# A minibinder against the strand, loop and helical patch of TsaE

The surface covered by this 64-residue minibinder consists of a β-strand, the long loop leading into it and a nearby helical patch. It belongs to the tRNA threonylcarbamoyladenosine biosynthesis protein TsaE from Geobacteraceae, and the sequence shown may be one domain of that protein. All structures and binding outcomes here are computed, not measured.

Target sequence: MKELISESNMSTFECGLKLGELLAPGDFVALVGELGAGKTQFVKGIAQGLCVSSDEPVCSPSYTILNIHQGRIPLYHFDLYRLADARQVSELGFDEYFFGTGAAVVEWADRLGSLLPQDNLTVFFNVESAERRKLCFQPTGSRSSELLRRLAAVLP

Starting binder: DPLEAVLEQAEAVARALRRRGIRPTYTVRVQPGPDPDDLIVRVRFRSNNPDVQIIQIFLLPRRR

Folding the sequences together gives this model.
Amino acid sequence: MKELISESNMSTFECGLKLGELLAPGDFVALVGELGAGKTQFVKGIAQGLCVSSDEPVCSPSYTILNIHQGRIPLYHFDLYRLADARQVSELGFDEYFFGTGAAVVEWADRLGSLLPQDNLTVFFNVESAERRKLCFQPTGSRSSELLRRLAAVLP
Amino acid sequence: DPLEAVLEQAEAVARALRRRGIRPTYTVRVQPGPDPDDLIVRVRFRSNNPDVQIIQIFLLPRRR
Repeated sequence: MKELISESNMSTFECGLKLGELLAPGDFVALVGELGAGKTQFVKGIAQGLCVSSDEPVCSPSYTILNIHQGRIPLYHFDLYRLADARQVSELGFDEYFFGTGAAVVEWADRLGSLLPQDNLTVFFNVESAERRKLCFQPTGSRSSELLRRLAAVLP
Repeated sequence: DPLEAVLEQAEAVARALRRRGIRPTYTVRVQPGPDPDDLIVRVRFRSNNPDVQIIQIFLLPRRR
């Protein structure tokens, strides 16, 4: 597990950017934290690191479940805030994106329960002050551990 | 109305792209969801810039 203190929205964005540069097909990143903790800013960074066009808005509008962007690999940006039942993910076939040709980045991933991939990188966002966030990175398997090792080598 | 909110959001995305000089089109497909009261709404954006390709999928799990 690794901790990073972010002192600004730009620092949170830059951390996401470094992660996005490293993502490979089949990687799963779980984002956990309260509303306004920096999750979407982090996803904006990831999108840039994946070379998603800067003209594409990266956002999480009301009722959205999945936004798909094209970069050097597809970005599957989920927001599960409104998910009432994790089985809806399987019934809609969305779980295929967790192991597919792109990278899955999932806000509110704690809503997945047993559908959460065993090997994932979880990022916990804790609000410490108006501008300050603590990001805690927790890998759960060999793939996510290697991803975190590479990320840690390029973070301050 | 949830569907109207989704359509308004789709138009807002199109306006944002137009402000950047891009000429987008988007299609909206509405399907029944897994539960009787749910809708799945798929919005696909295309444009004269082939690097801009966005798919948004919405689950409208409650109707009023």

In the starting model, the binder's third strand makes backbone hydrogen bonds along the target from Tyr63 to Ile68. The binder's first helix lies against the target loop at Asp55, Pro61 and Tyr63, while its second strand and an adjoining loop meet target Gln88, Glu91 and Leu92. Each mutant is compared with the parent sequence, meaning the best design up to that point. Swaps always refer to binder positions.

## 1. P2I, Q53D and I55W

This mutant is computed to be unfavorable. In the binder's first helix, Ile2 rests on target Tyr63 as Pro2 does. In the third strand, Trp55 keeps isoleucine's backbone pairing and packing with target Ile68. Binder Asp53 retains the backbone hydrogen bond to target Glu56 but loses glutamine's contact with target Gln70. That loss or the bulk of tryptophan could matter, but the swaps are not separated.

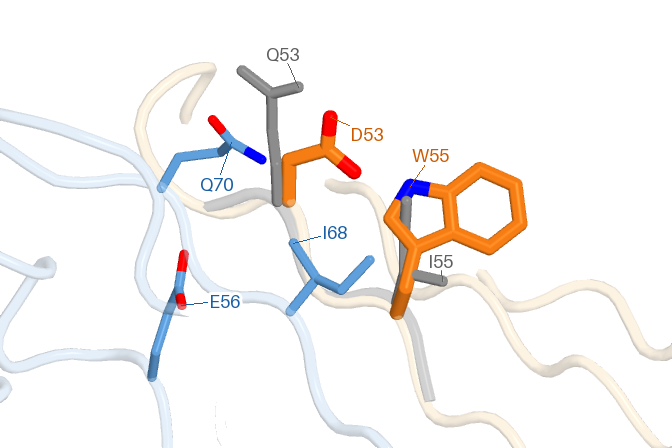
Q53D and I55W beside target Glu56, Ile68 and Gln70, with old side chains in gray, new ones in orange and target residues in blue. In every panel, a dashed line is a polar contact in that particular model; only those that persist from model to model count as bonds in the text.

## 2. F58H

The computed effect of F58H is neutral, and the parent sequence stays. Phe58, in the binder's third strand, packs against target Pro61, Tyr63 and Thr64. The smaller, more polar histidine ring gives up Pro61 and adds a hydrogen bond to Thr64, while binder Leu17 gains contact with target Asp55. These gains may offset the lost packing.

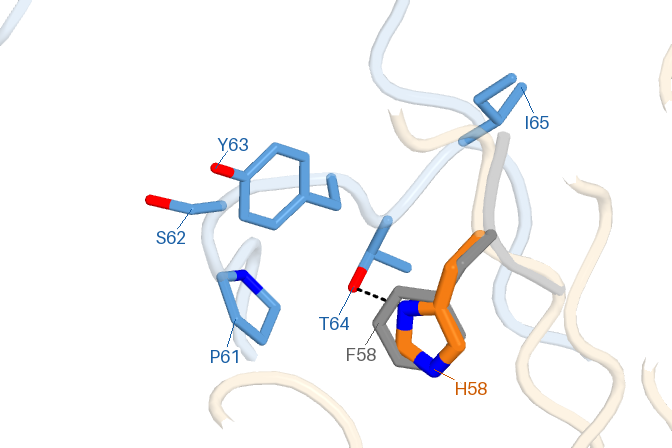
F58H with target Pro61, Ser62, Tyr63, Thr64 and Ile65.

## 3. R20L, N49G and I54H

Together these swaps are computed to be strongly unfavorable. Arg20, in the binder's first helix, forms a salt bridge with target Asp55, which the uncharged leucine only grazes. Glycine at binder loop position 49 removes another faint contact with that aspartate, although binder Leu17 now packs against it. Binder His54 keeps isoleucine's contacts with target Glu56 and Pro57 and adds His69. The missing salt bridge is a plausible cause, but it is not tested alone.

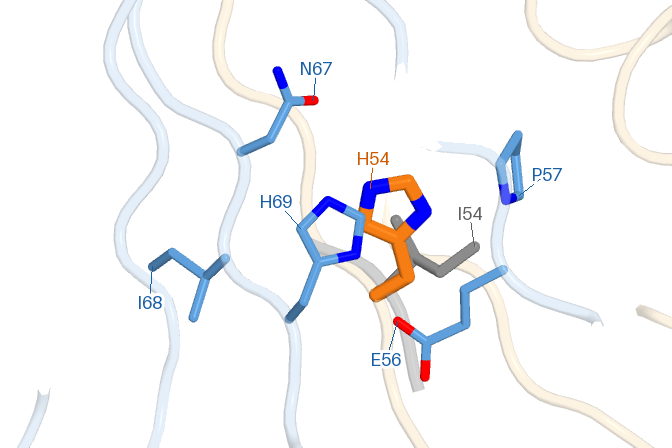
I54H with target Glu56, Pro57, Asn67, Ile68 and His69.

## 4. R62Q

R62Q is computed to make little difference and is not kept. The position lies in a binder loop, where neither arginine nor glutamine holds a steady contact with the target. The hydrogen bond from binder Gln56 to target Asn67 disappears at no evident cost, suggesting that it is dispensable.

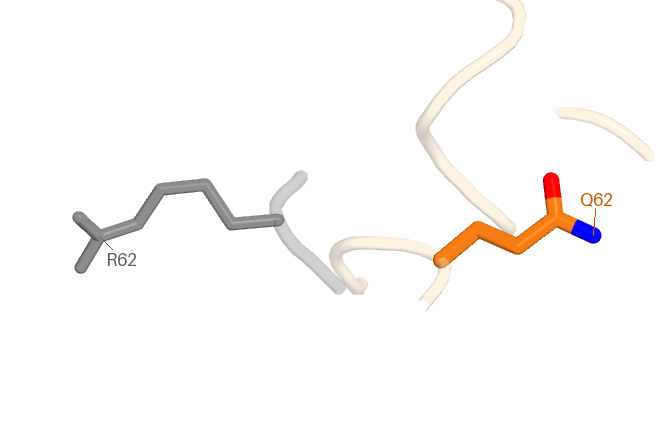
R62Q, with the old binder laid onto the new pose and no target residue near enough to draw.

## 5. V52T

Threonine at position 52 is computed to be unfavorable. Both it and valine sit at the start of the binder's third strand and pack against target Glu56, so the contacts do not explain the result. The two are similar in shape, and replacing a methyl group with a hydroxyl may simply weaken nonpolar packing.

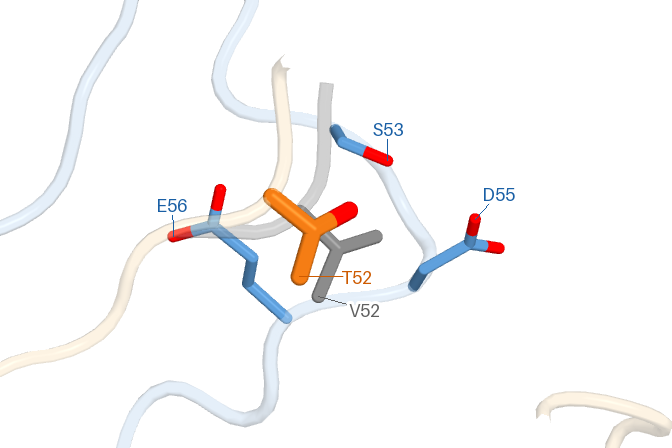
V52T with target Ser53, Asp55 and Glu56.

## 6. P2R, I55W and F58M

The computed outcome is strongly unfavorable. Binder Arg2 lacks proline's steady contact with target Tyr63. Binder Met58 still meets target Tyr63 and Thr64 but loses the Pro61 contact made by phenylalanine, while binder Trp55 stays paired with and packed on target Ile68. Packing on the target loop thins at both ends of the Pro61 to Tyr63 stretch. Since F58H loses Pro61 without penalty, that contact alone is an unlikely explanation.

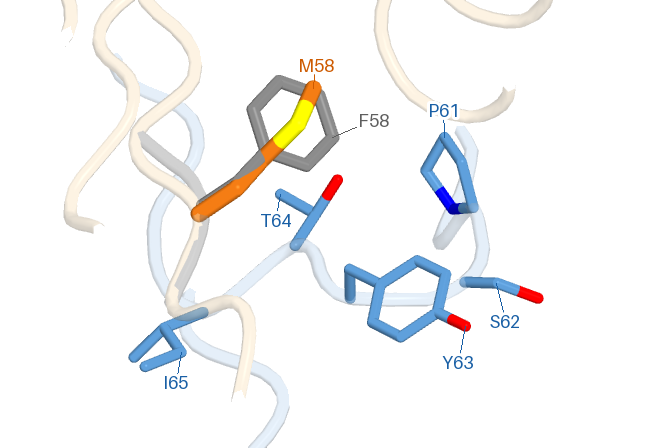
F58M with target Pro61, Ser62, Tyr63, Thr64 and Ile65.

## 7. I54L

I54L is computed to be strongly favorable and becomes the parent sequence. In the binder's third strand, Ile54 packs on target Glu56 and Pro57, and leucine keeps both while also reaching His69. Elsewhere, binder Leu17 gains target Asp55, and binder Gln56 loses its hydrogen bond to target Asn67.

Leucine has the same atoms as isoleucine but branches one carbon farther from the backbone. That shape probably fits better between the target's loop and strand. Reaching His69 is unlikely to be the whole reason, because histidine at this position reaches it too.

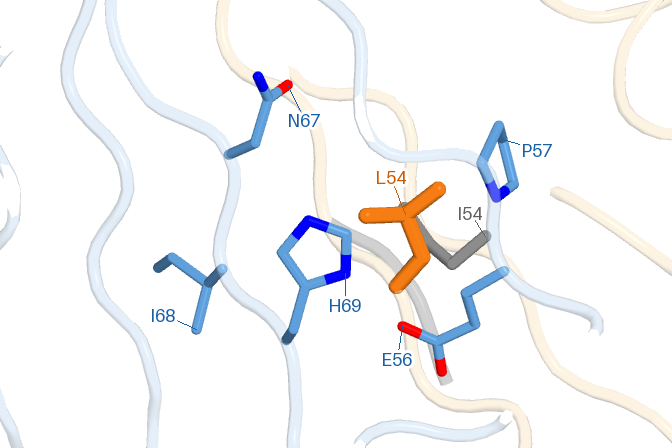
I54L with target Glu56, Pro57, Asn67, Ile68 and His69.

## 8. P34E, I55R and P61F

This combination is computed to be strongly unfavorable, and the binder cannot be placed on the target with confidence. In the parent sequence, binder loop residue Pro34 packs on target Gln88, Glu91 and Leu92, binder Ile55 pairs with target Ile68, and binder Pro61 rests on target Tyr63. Glutamate at 34 could be repelled by target Glu91, and removing prolines could loosen the binder. Without a reliable model, these remain guesses.

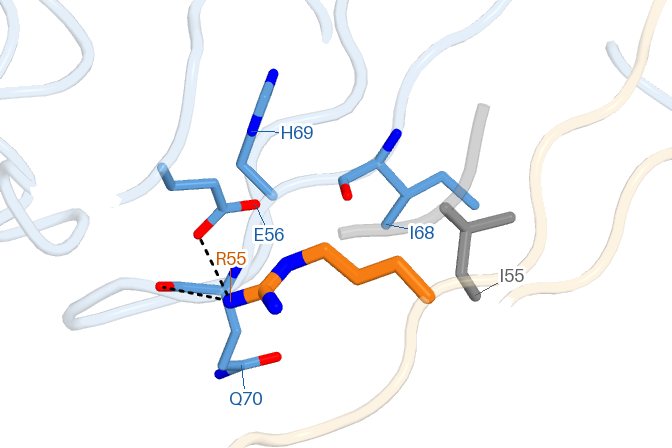
I55R with target Glu56, Ile68, His69 and Gln70.

## 9. L54N

Asparagine in place of Leu54 is computed to be unfavorable. It still meets target Glu56 and His69 but no longer packs on Pro57. At target Asp55, binder Leu17 drops away and binder Val52 makes contact. Asparagine branches as leucine does, so the result suggests that the site also needs a nonpolar surface to lay against the proline ring.

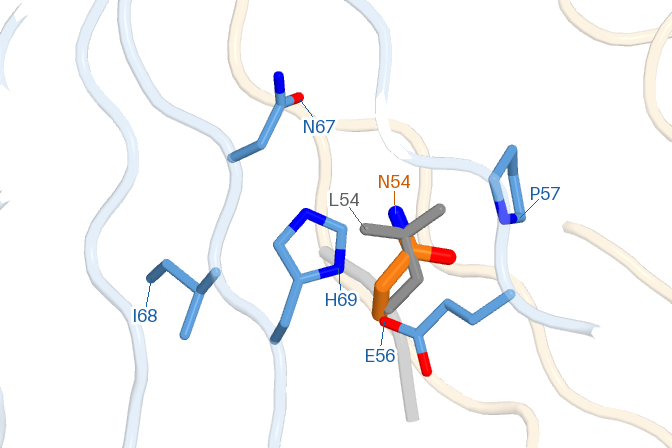
L54N with target Glu56, Pro57, Asn67, Ile68 and His69.

## 10. L60K

L60K is computed to be unfavorable. Near the end of the binder's third strand, lysine packs on target Tyr63 as leucine does. However, binder Pro2 loses that tyrosine and binder Phe58 loses target Pro61. Hydrogen bonds appear from the backbone of binder Leu54 to target Glu56 and from binder Gln56 to target Asn67, evidently without compensating. A flexible, charged side chain may disturb the nonpolar cluster around the tyrosine.

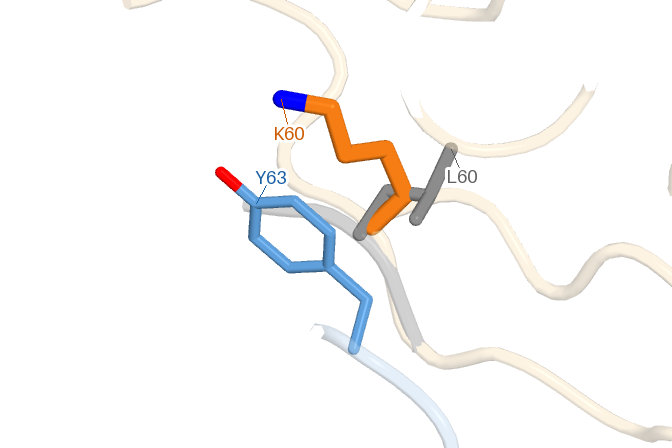
L60K beside target Tyr63.

## 11. P2I, V52L and L59A

These swaps are computed to be unfavorable as a set. Binder Ile2 keeps the contact with target Tyr63. Binder Val52 only brushes target Ser53, Asp55 and Glu56, and leucine brushes just the last two. Binder Ala59 preserves leucine's backbone pairing with target Tyr63, while binder Pro34 loses target Gln88. Shortening Leu59 removes nonpolar bulk near target Ile65, but the contacts single out no cause.

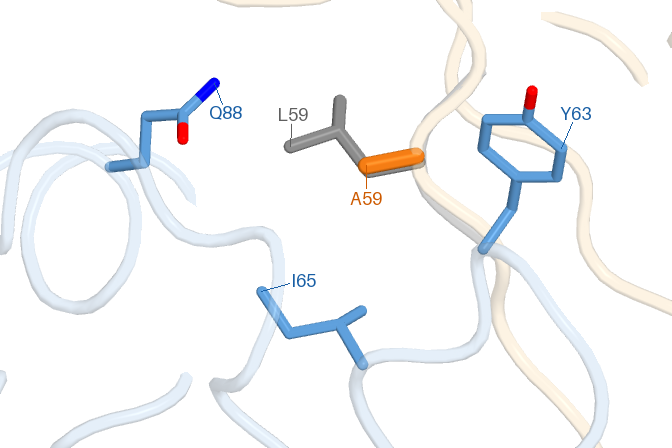
L59A with target Tyr63, Ile65 and Gln88.

## 12. P2E, I55P and L59E

The mutant is computed to be strongly unfavorable, with no trustworthy model of the complex. In the parent sequence, binder Pro2 packs on target Tyr63, and binder Ile55 and Leu59 pair through their backbones with target Ile68 and Tyr63. Proline has no backbone NH to donate and tends to break strands, while glutamate at 59 would bring charge toward target Ile65, Leu92 and Phe94. Either could disrupt the interface, though neither is isolated.

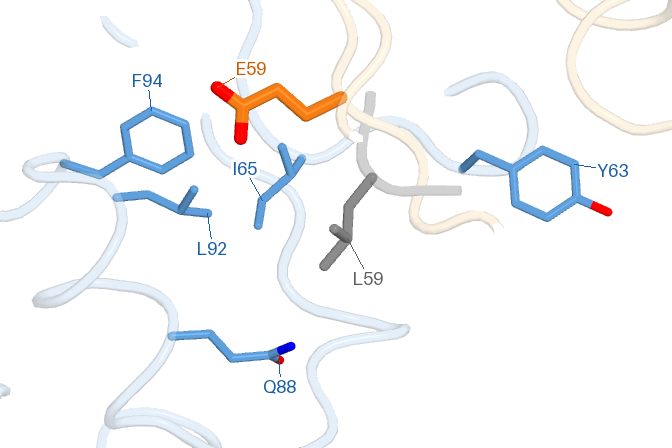
L59E laid onto the earlier design's pose, with target Tyr63, Ile65, Gln88, Leu92 and Phe94.

## 13. P2M, D38K and I55W

Here the computed effect is strongly unfavorable. Binder Met2 keeps proline's contact with target Tyr63. In the binder's second strand, Asp38 lightly touches target Gln88, and lysine makes no lasting contact. Binder Trp55 keeps the backbone pairing with target Ile68 and adds packing there, but binder Leu54 loses target Glu56. Hydrogen bonds form from binder Asp35 to target Gln88 and from binder Gln56 to target Asn67. Each mutant carrying Trp55 has fared poorly, which casts suspicion on it, although each also changes Pro2.

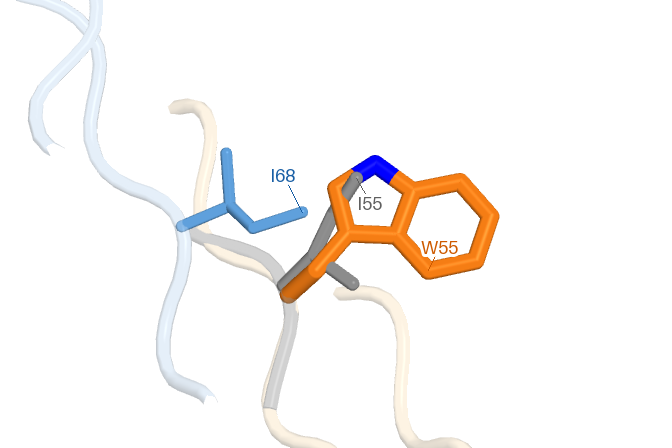
I55W beside target Ile68.

## 14. Q9N, V13I and L54I

This set is computed to be unfavorable. In the binder's first helix, Asn9 and Ile13 keep their predecessors' contacts with target Pro61 and Pro57, respectively. Binder Ile54 touches target Glu56 and His69 but lacks leucine's contact with Pro57. Binder Ile57 also loses target Ile65, while binder Gln56 regains its hydrogen bond to target Asn67. Undoing I54L is the likeliest cause, given that swap's effect alone, though the helix swaps may contribute.

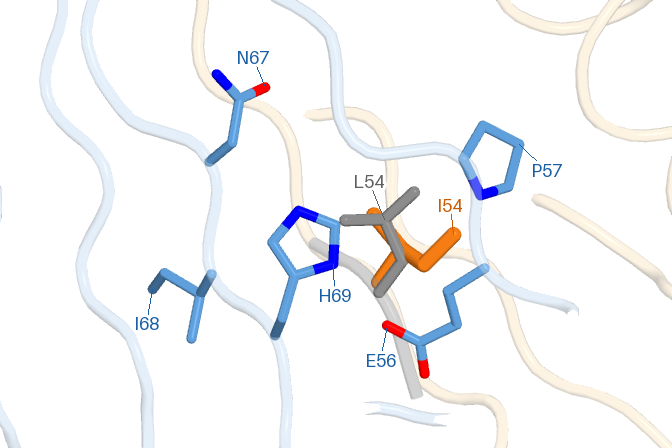
L54I with target Glu56, Pro57, Asn67, Ile68 and His69.

## 15. A5E, D38Q and I55T

This mutant is computed to be favorable, and all three swaps enter the parent sequence. In the binder's first helix, Ala5 has no steady target contact, whereas glutamate grazes target Ser62 and Tyr63. Binder Gln38, longer than aspartate and uncharged, turns a faint contact with target Gln88 into a hydrogen bond. Binder Thr55 keeps the backbone pairing with target Ile68, and like isoleucine it is β-branched, which suits a strand. The hydrogen bond is the clearest new feature, but the credit belongs to the set.

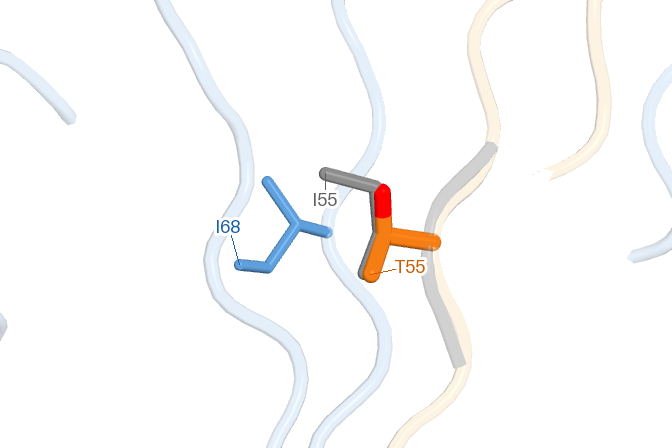
I55T beside target Ile68.

## 16. Q53D

On its own, Q53D is computed to be neutral and is not adopted. Like glutamine, binder Asp53 makes a backbone hydrogen bond to target Glu56 and packs on target Gln70. Binder Asp35 gains a hydrogen bond to target Gln88, and binder Val52 loses target Glu56. This tolerance hints that the other swaps account for the first mutant's result, although the parent sequence has since changed.

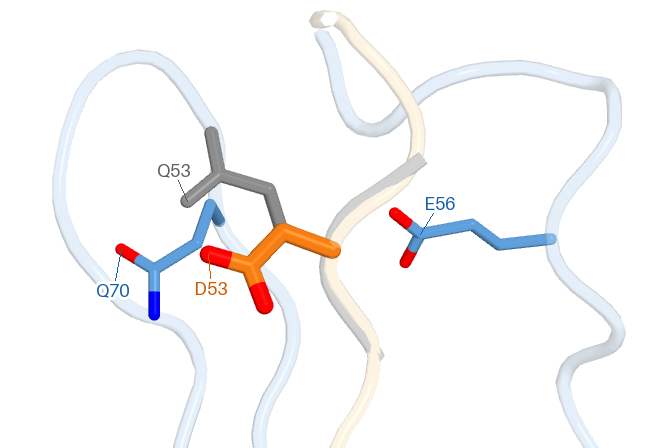
Q53D with target Glu56 and Gln70.

## 17. L54A

Trimming Leu54 to alanine is computed to be unfavorable. The methyl group still touches target Glu56 and Pro57 but falls short of His69. Binder Leu17 loses target Asp55, and binder Gln53 loses target Gln70. New hydrogen bonds run from binder Arg20 to the backbone of target Ser54 and from binder Asn49 to target Ser53 and Asp55. They apparently cannot replace leucine's packing.

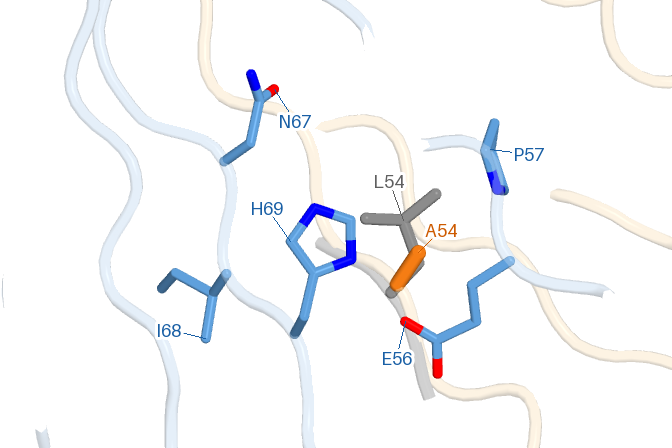
L54A with target Glu56, Pro57, Asn67, Ile68 and His69.

## The final design

The best design overall is mutant 15, which carries A5E, D38Q, I54L and I55T. It is computed to be strongly favorable relative to the start, and its interface is predicted with confidence.

Final binder: DPLEEVLEQAEAVARALRRRGIRPTYTVRVQPGPDPDQLIVRVRFRSNNPDVQLTQIFLLPRRR

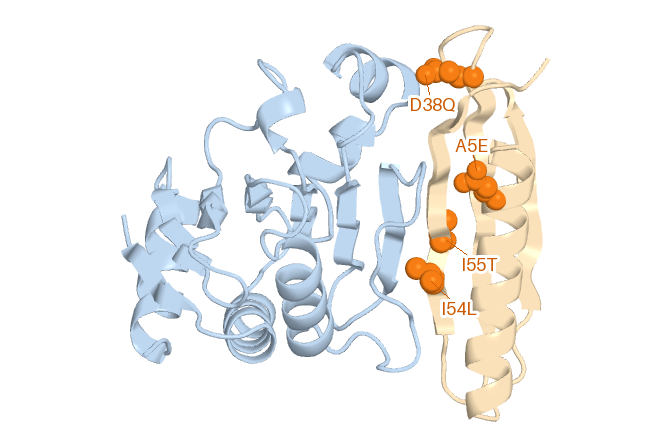
The whole final complex, with the target in pale blue, the binder in pale orange and side chains that differ from the start as orange spheres.

## What the target wants from a binder

The predictions favor a binder strand whose positions 55, 57 and 59 pair with the target backbone between Tyr63 and Ile68. Compact, strand-forming isoleucine or threonine suits position 55, whereas tryptophan, arginine and proline appear only in unfavorable combinations. Nonpolar Ile57 and Leu59 cover target Ile65, with Ile57 also meeting Leu66 and Phe94.

The clearest predicted preference is for leucine at binder position 54, where it spans target Glu56, Pro57 and His69. Isoleucine, asparagine and alanine all do less well. Beside it, valine is preferred to threonine at 52, while 53 accepts glutamine or aspartate.

Around target Tyr63, the models favor keeping binder Pro2, Leu60 and Pro61, with a phenylalanine or histidine ring at 58. At the edges, the best design has binder Arg20 in a salt bridge with target Asp55, Gln38 hydrogen-bonded to target Gln88, and Pro34 and Ile40 on target Leu92, though none of these is tested alone. The predictions argue against lysine at 60, and against trading nonpolar packing at 54 or 60 for extra hydrogen bonds elsewhere.